The binder covers a largely helical surface of an antitermination protein from Gilliamella, where a hydrophobic stretch of methionine, valine and isoleucine runs into a polar group of glutamine, serine and arginine.

The target sequence: MLLEYAITMVDPKSVNLLFTASTTKGQFTKSDVMVSLGILQSRCPFGLSLILAKYQKDKSSRERALSILKQECSASIPYHVRKTASKKLNLVIHTLCNLVINDYSRTADTVILPCRCRGRGLVNGNVCTRCHGNGIRRISSVKIYNLMIGILDIEKTAWVRYWKPFYDELISKCEAAESEAAKEFKKITD

The starting binder, a nanobody: QVQLVESGGGLVQAGGSLRLSCAASESLSSFDVLGWFRQAPGPEREFVATIVGRNGYTYYRNSVKGRFTISRDNAKNTVYLQMNNMKPEDTAVYYCAAIRADGGLRLRDAYYWGQGTQVTVSS

The two are predicted to dock like this:
Amino acid sequence: MLLEYAITMVDPKSVNLLFTASTTKGQFTKSDVMVSLGILQSRCPFGLSLILAKYQKDKSSRERALSILKQECSASIPYHVRKTASKKLNLVIHTLCNLVINDYSRTADTVILPCRCRGRGLVNGNVCTRCHGNGIRRISSVKIYNLMIGILDIEKTAWVRYWKPFYDELISKCEAAESEAAKEFKKITD
Amino acid sequence: QVQLVESGGGLVQAGGSLRLSCAASESLSSFDVLGWFRQAPGPEREFVATIVGRNGYTYYRNSVKGRFTISRDNAKNTVYLQMNNMKPEDTAVYYCAAIRADGGLRLRDAYYWGQGTQVTVSS
């Protein structure tokens, strides 16, 4: 079962049209999906929390995802970024991780900046390799920079060389976590 | 073998409260999930609530959300279901269930079950 399908089915804000006929032949029930999501939360807590924050807009899951990402950010923060942050390190980690979660959690129906696939997520029926089906572009480097200089003085050359690559690494961690969660869910439900 | 021992079932009046307990034979952290199912007169055993053994995250059936609370005591290897504002529709045999974190099993084969405890809500 696809994870995105399962989280739509159990979303308290949506209609469960996709499962109306599945209960009579030993197929997956809502109960099975709920248990499978519990197993997934045990095995892939970051990935599932990100997906619930993104697709269900679940505030509790966003808080979990933010907490986990801040731990990973603190563990992998580059020397130059840490040095520039100095006494503001906790504020910098918090601000970067919130920006990453907000950027990652955007969907085509909530943004004006579509992917080069024109917001479709597909190119000739195949998943777009730039947005991976999301249909949106990431927030521009300039916009992120302008938000960060509101809390910390960062030279533009340092931004391009050290800060933006680190931001992109954090986005990649979110994408990898989602992919891992989707693969694990397919194994649980296979 | 995993053993799950339920207690706390019984008769309660509508609007009342009841607390179920499920003692596990292993540390709760050895399970991906523990939880509660129920079976009323009818064809299916239905999900009520689960708790993730390792980190304590919880999931609920929508119809019990806000009335039922699943919790744990790691020192006693015990999971609880606090049932408040009970309704006649909550009348069922309640089963404790768990899935061990050792992986590799198909979901249908992964369940360990308790014996069940009757809960009856009178109007």

Numbering is sequential along each chain rather than by an antibody scheme. At the start, the binder's Phe37, Phe47 and Tyr111 gather around target Val35, its CDR1 loop meets Ile39 and Arg43, and its CDR2 loop lies over Gln41 and Ser42. All structures and binding changes here are computational predictions, not observations. Each round mutates the baseline, the best design so far.

Round 1. Is there any binding benefit from mutating the binder's Tyr57 to Trp and Arg106 to Leu?

Result: None, the pair is a large predicted liability. Tyr57 in CDR2 rests against target Gln41 and Arg64, while Arg106 in CDR3 only grazes target Asp190. The variant cannot be placed reliably. The larger ring may fit poorly, but either mutation could be responsible.

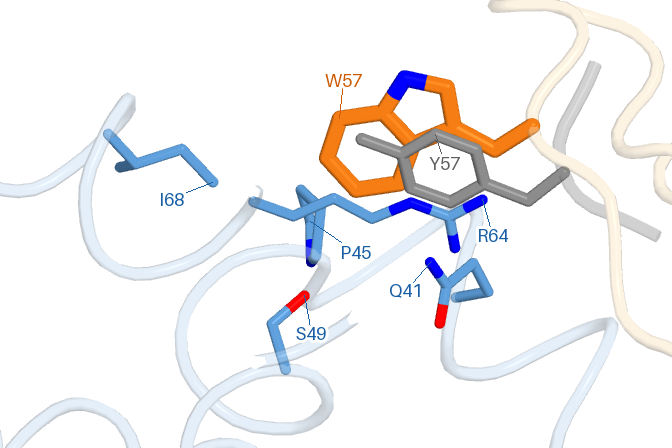
Tyr57 to Trp, with the old side chain gray, the new one orange and target residues, including Gln41, Pro45 and Arg64, blue. The close-ups each come from a single predicted structure, whose polar contacts are dashed; a bond that most other predictions lack is treated as absent in the text.

Round 2. Is Asp102 to Gly likely to hurt the interaction?

Result: Yes, it is predicted to hurt. This CDR3 aspartate has no steady target contact, yet the pose becomes uncertain without it. The contacts offer no explanation, though glycine might make the loop too flexible.

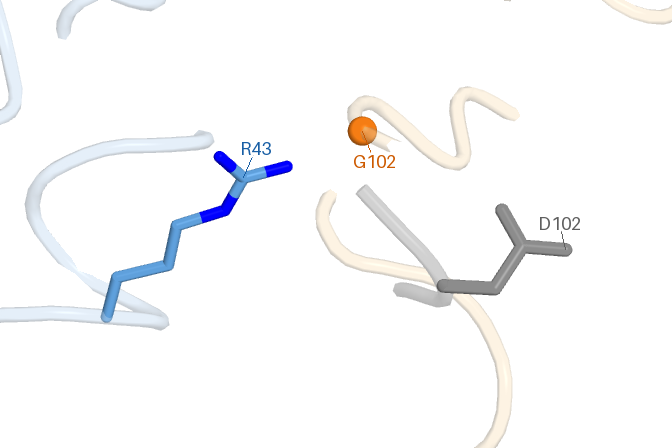
Asp102 to Gly, laid onto the earlier design's pose, near target Arg43.

Round 3. Does Phe31 to Tyr make the binder stick better?

Result: No, predicted binding gets worse. Neither ring at this CDR1 position holds the target steadily. Elsewhere, binder Phe47 loses target Val35, while binder Ile99 gains it and the Ala101 backbone bonds to target Arg43. The cost appears indirect.

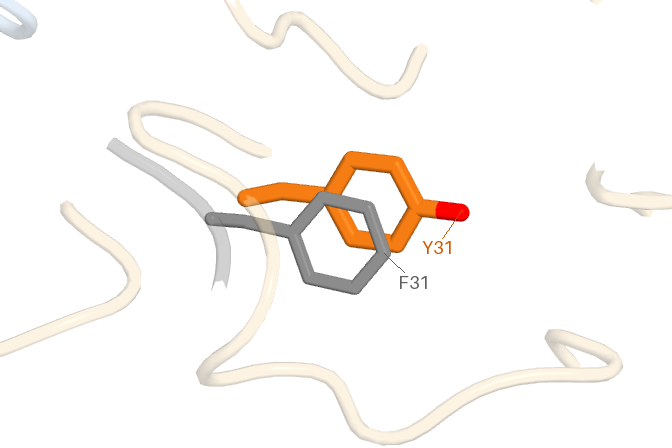
Phe31 to Tyr, with no target residue close enough to draw.

Round 4. If we introduce Tyr59 to Trp and Tyr111 to Ser, should we expect improvement?

Result: No, expect a steep decline. Tyr59 in CDR2 covers target Met34 and Gly38 and hydrogen-bonds to Gln41, while Tyr111 in CDR3 leans on target Val35. No dependable pose emerges for the variant. Crowding at one site or lost packing at the other could explain it.

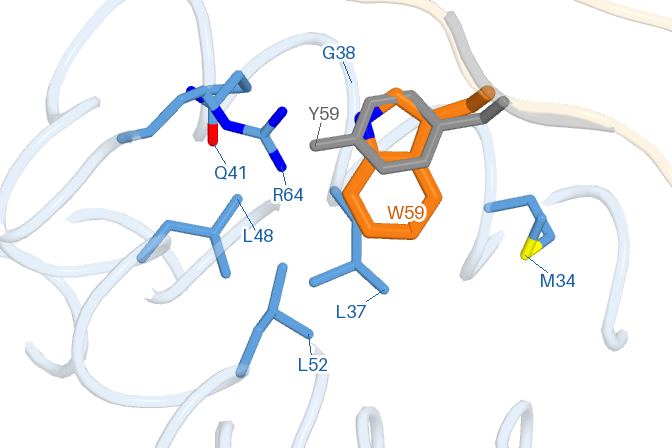
Tyr59 to Trp among target residues including Met34, Leu37, Gly38 and Gln41.

Round 5. Any benefit from Tyr57 to Lys together with Gly103 to Asp?

Result: None, predicted binding falls sharply. The binder's placement becomes unclear. Lysine would replace a ring lying on target Arg64 with a like charge, and aspartate may restrict CDR3 where Gly103 skims target Arg43. These effects cannot be separated.

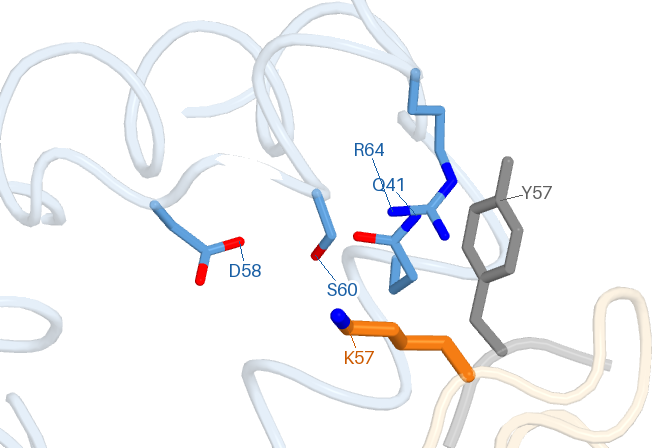
Tyr57 to Lys near target Gln41, Asp58, Ser60 and Arg64.

Round 6. Would Val52 to Tyr be likely to harm the interaction?

Result: Yes, the predicted harm is severe. Val52 in CDR2 sits against target Gly38, Gln41 and Ser42, and the tyrosine variant finds no convincing pose. So close to the helix, there is probably no room for an aromatic ring.

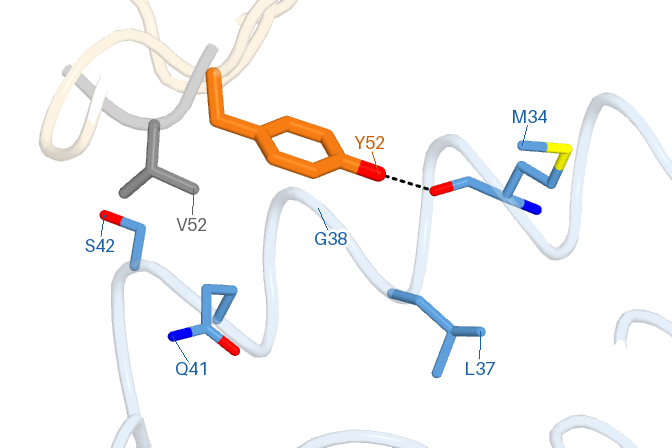
Val52 to Tyr beside target residues including Gly38, Gln41 and Ser42.

Round 7. What is your view: does Tyr111 to Phe tighten binding?

Result: No, predicted binding is far worse. Phenylalanine keeps the ring and could in principle still meet target Val35, yet the complex becomes uncertain. The hydroxyl seems to matter, for a reason this packing contact does not reveal.

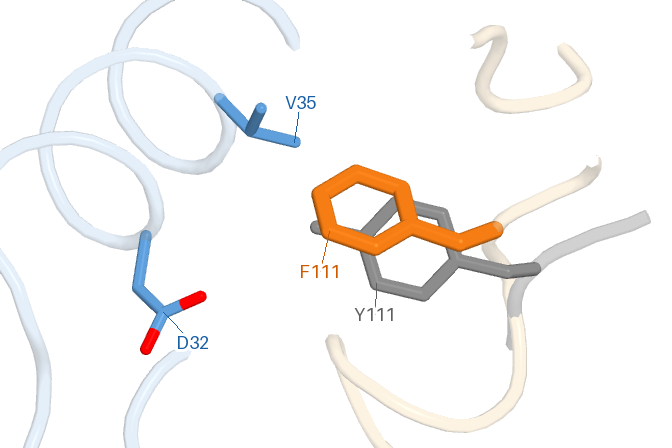
Tyr111 to Phe near target Asp32 and Val35.

Round 8. Should we expect a better binder if its Asp32 is mutated to Ala?

Result: No, expect a large decline. This CDR1 aspartate touches target Ile39, hydrogen-bonds to Ser42 and forms a salt bridge with Arg43. Alanine's methyl group can make neither polar interaction, which plausibly explains why the variant has no reliable placement.

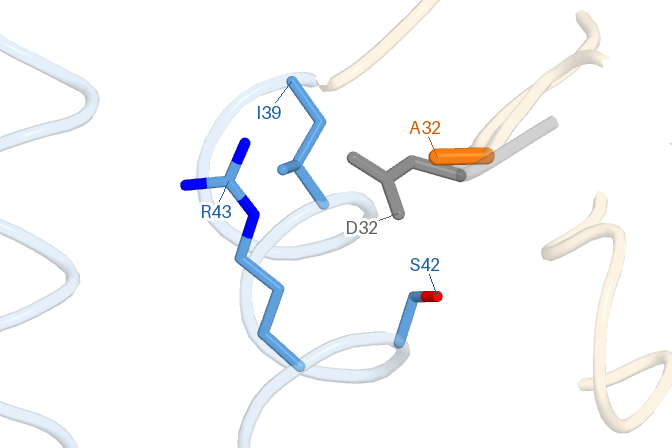
Binder Asp32 to Ala facing target Ile39, Ser42 and Arg43.

Round 9. Is anything gained from Val52 to Thr with Arg54 to Asn?

Result: Yes, there is a predicted benefit, and the pair replaces the starting design as the baseline. Thr52 still meets target Gln41 and Ser42. Asn54, also in CDR2, keeps arginine's hydrogen bond to the Ser42 backbone and adds packing and a bond to its side chain. Binder Tyr57 and Asn62 pick up target Pro45 and Pro12 respectively, while binder Tyr59 loses Gly38 and Gln41. Compact polar groups seem to suit this spot, though neither mutation earns the credit alone.

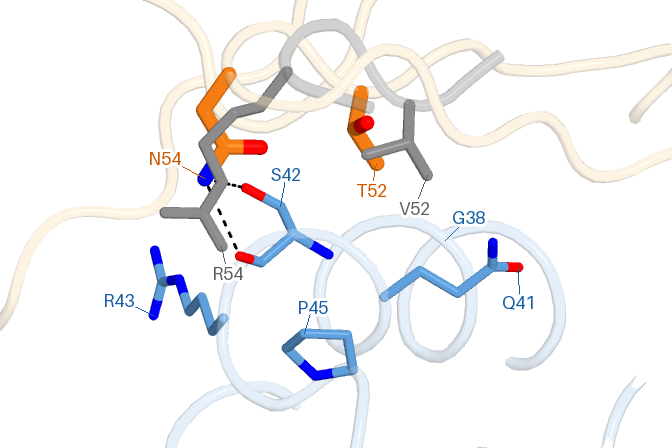
Val52 to Thr and Arg54 to Asn around target residues including Gln41, Ser42 and Arg43.

Round 10. Is Thr58 to His likely to weaken the interaction?

Result: Yes, it is predicted to weaken it greatly. Thr58 in CDR2 only brushes target Gln41, and histidine makes no lasting contact. Binder Thr52 gains target Gly38, but binder Phe47, Tyr57 and Asn62 lose Val35, Pro45 and Pro12 respectively, suggesting a wider shift in fit.

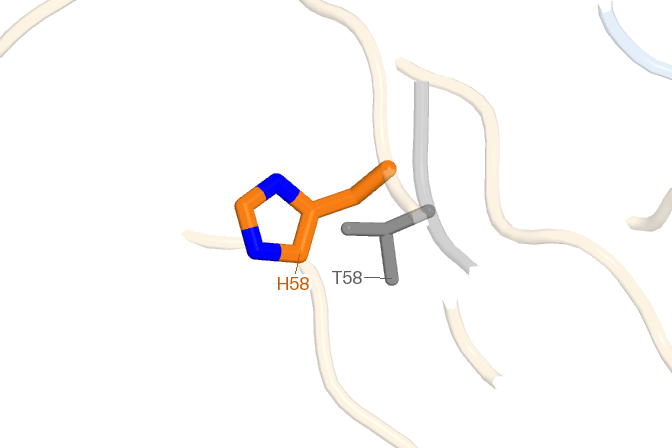
Thr58 to His, with no target residue near enough to show.

Round 11. Does Tyr111 to Arg help the binder hold on?

Result: No, modelled binding is much worse. The ring on target Val35 is gone, and no trustworthy pose remains. Arginine may be a poor partner for valine, but since phenylalanine also fares badly, the preference seems specific to tyrosine.

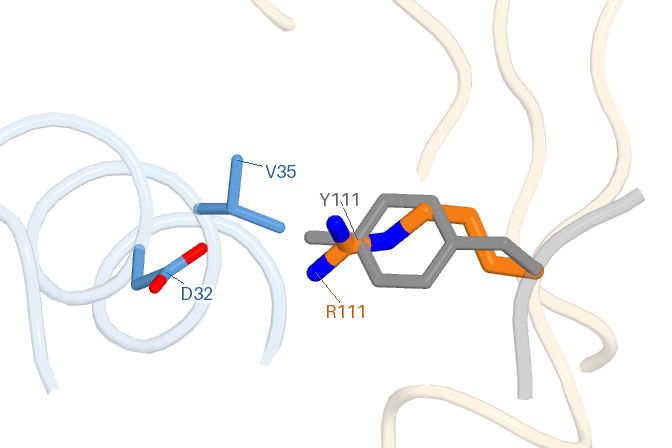
Tyr111 to Arg beside target Asp32 and Val35.

Round 12. If we introduce Asn54 to Ile, should the binder improve?

Result: No, expect a sharp decline. Asparagine's hydrogen bonds to target Ser42 vanish, and isoleucine finds no steady partner. Binder Phe47 also loses target Val35, and new contacts from binder Asp32 and Ala101 do not compensate. Arginine and asparagine can both donate side-chain hydrogen bonds, which is probably what isoleucine lacks here.

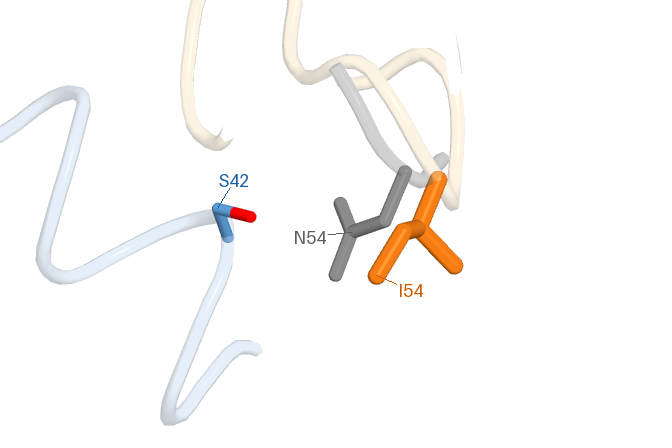
Asn54 to Ile next to target Ser42.

Round 13. Any binding benefit from Thr52 to Ser?

Result: Yes, a predicted benefit, and Ser52 joins the baseline. Threonine only rests against target Gln41 and Ser42, whereas serine gives up Gln41 and hydrogen-bonds to Ser42. The bond to the Ser42 backbone passes from binder Asn54 to Asn55, the binder's Asp32 backbone also bonds to Ser42, and Tyr59 regains target Gly38. Dropping a methyl group may let the hydroxyl orient better.

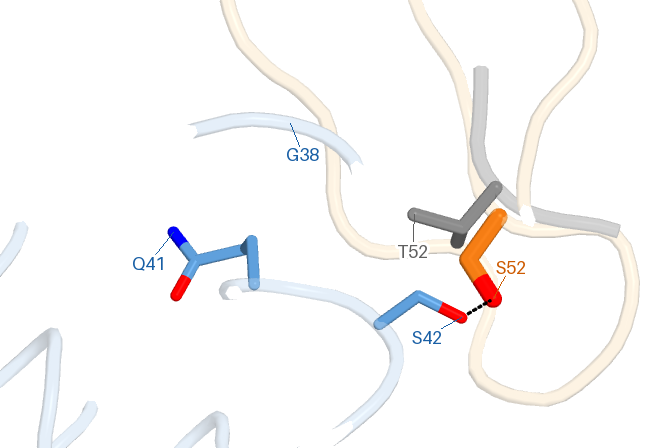
Thr52 to Ser with target Gly38, Gln41 and Ser42.

Round 14. Are Tyr59 to Leu and Ala101 to Ser likely to hurt?

Result: No, predicted binding stays about the same, and the baseline is unchanged. Leu59 keeps target Leu37 and trades Met34 and Gly38 for Gln41. In CDR3, Ser101 merely grazes target Arg43, to which the alanine backbone bonds. With contacts also shifting elsewhere, gains and losses may cancel.

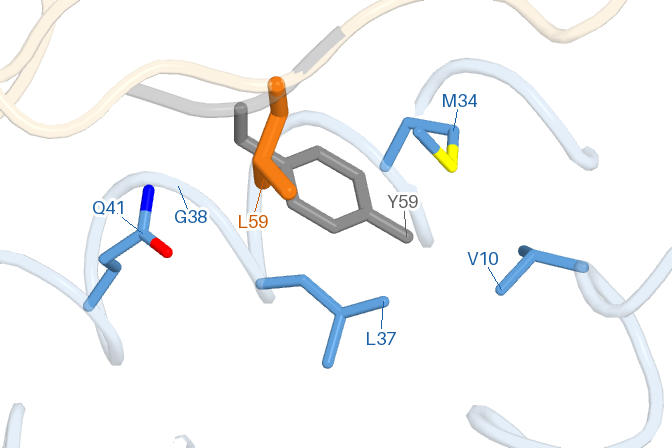
Tyr59 to Leu among target residues including Met34, Leu37 and Gln41.

Round 15. Do Asn55 to Thr and Arg106 to Trp make the binder stick better?

Result: No, predicted binding worsens. Trp106 reaches target Thr24 and Lys25, where arginine has no steady contact, and binder Arg108 gains a salt bridge with target Asp32. However, Thr55 in CDR2 loses asparagine's bond to the target's Ser42 backbone. That loss may outweigh the additions, though neither mutation is tested alone.

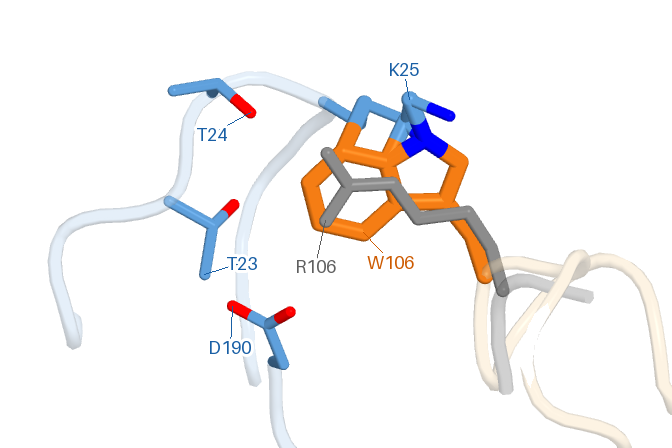
Arg106 to Trp near target Thr23, Thr24, Lys25 and Asp190.

Round 16. Should we expect improvement from Thr58 to Pro?

Result: Yes, improvement is expected, and Pro58 is kept. Threonine only skims target Gln41 and Arg64, whereas the proline backbone accepts a hydrogen bond from Gln41. Binder Arg61 also settles against target Met34. Proline's ring may hold this segment in a suitable shape, which histidine would not enforce.

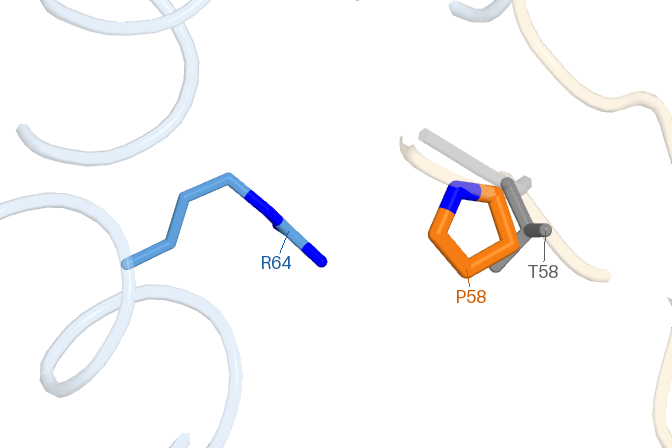
Thr58 to Pro near target Arg64.

The best design overall carries Val52 to Ser, Arg54 to Asn and Thr58 to Pro. Its interface is modelled with confidence, and its predicted binding is far better than at the start.

Its sequence: QVQLVESGGGLVQAGGSLRLSCAASESLSSFDVLGWFRQAPGPEREFVATISGNNGYPYYRNSVKGRFTISRDNAKNTVYLQMNNMKPEDTAVYYCAAIRADGGLRLRDAYYWGQGTQVTVSS

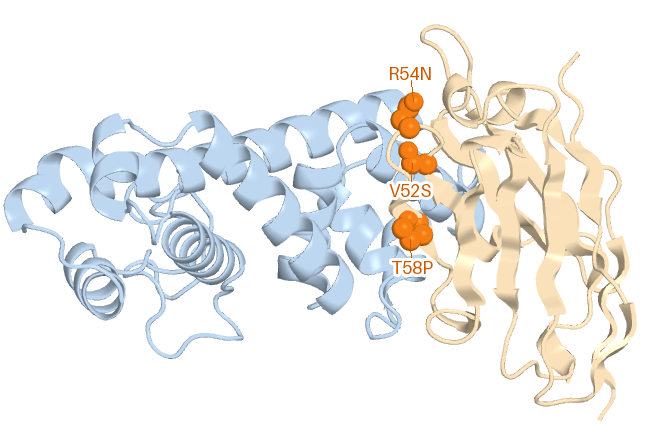
The whole final complex, with the target pale blue, the binder pale orange and the side chains that differ from the start as orange spheres.

So what does this target want? Around its Gln41, Ser42 and Arg43, the predictions favor compact polar partners: an acidic Asp32 for the salt bridge, a small hydroxyl at 52, and asparagines at 54 and 55, with proline at 58 offering a backbone bond.

Along the target's hydrophobic stretch from Met34 to Ile39, the favored design packs aromatic and aliphatic side chains: Val33, Phe37, Phe47, Tyr59, Ile99 and Tyr111. Of these, only Tyr111 is mutated alone, and it resists replacement. The binder's Tyr57 also seems worth keeping against target Pro45 and Arg64, though that evidence comes from paired mutations.

In the binder, the predictions argue against bulk at 52, a hydrophobic side chain at 54, histidine at 58 and loss of the acid at 32. They also favor leaving Phe31 and Asp102 in place, even though neither steadily touches the target.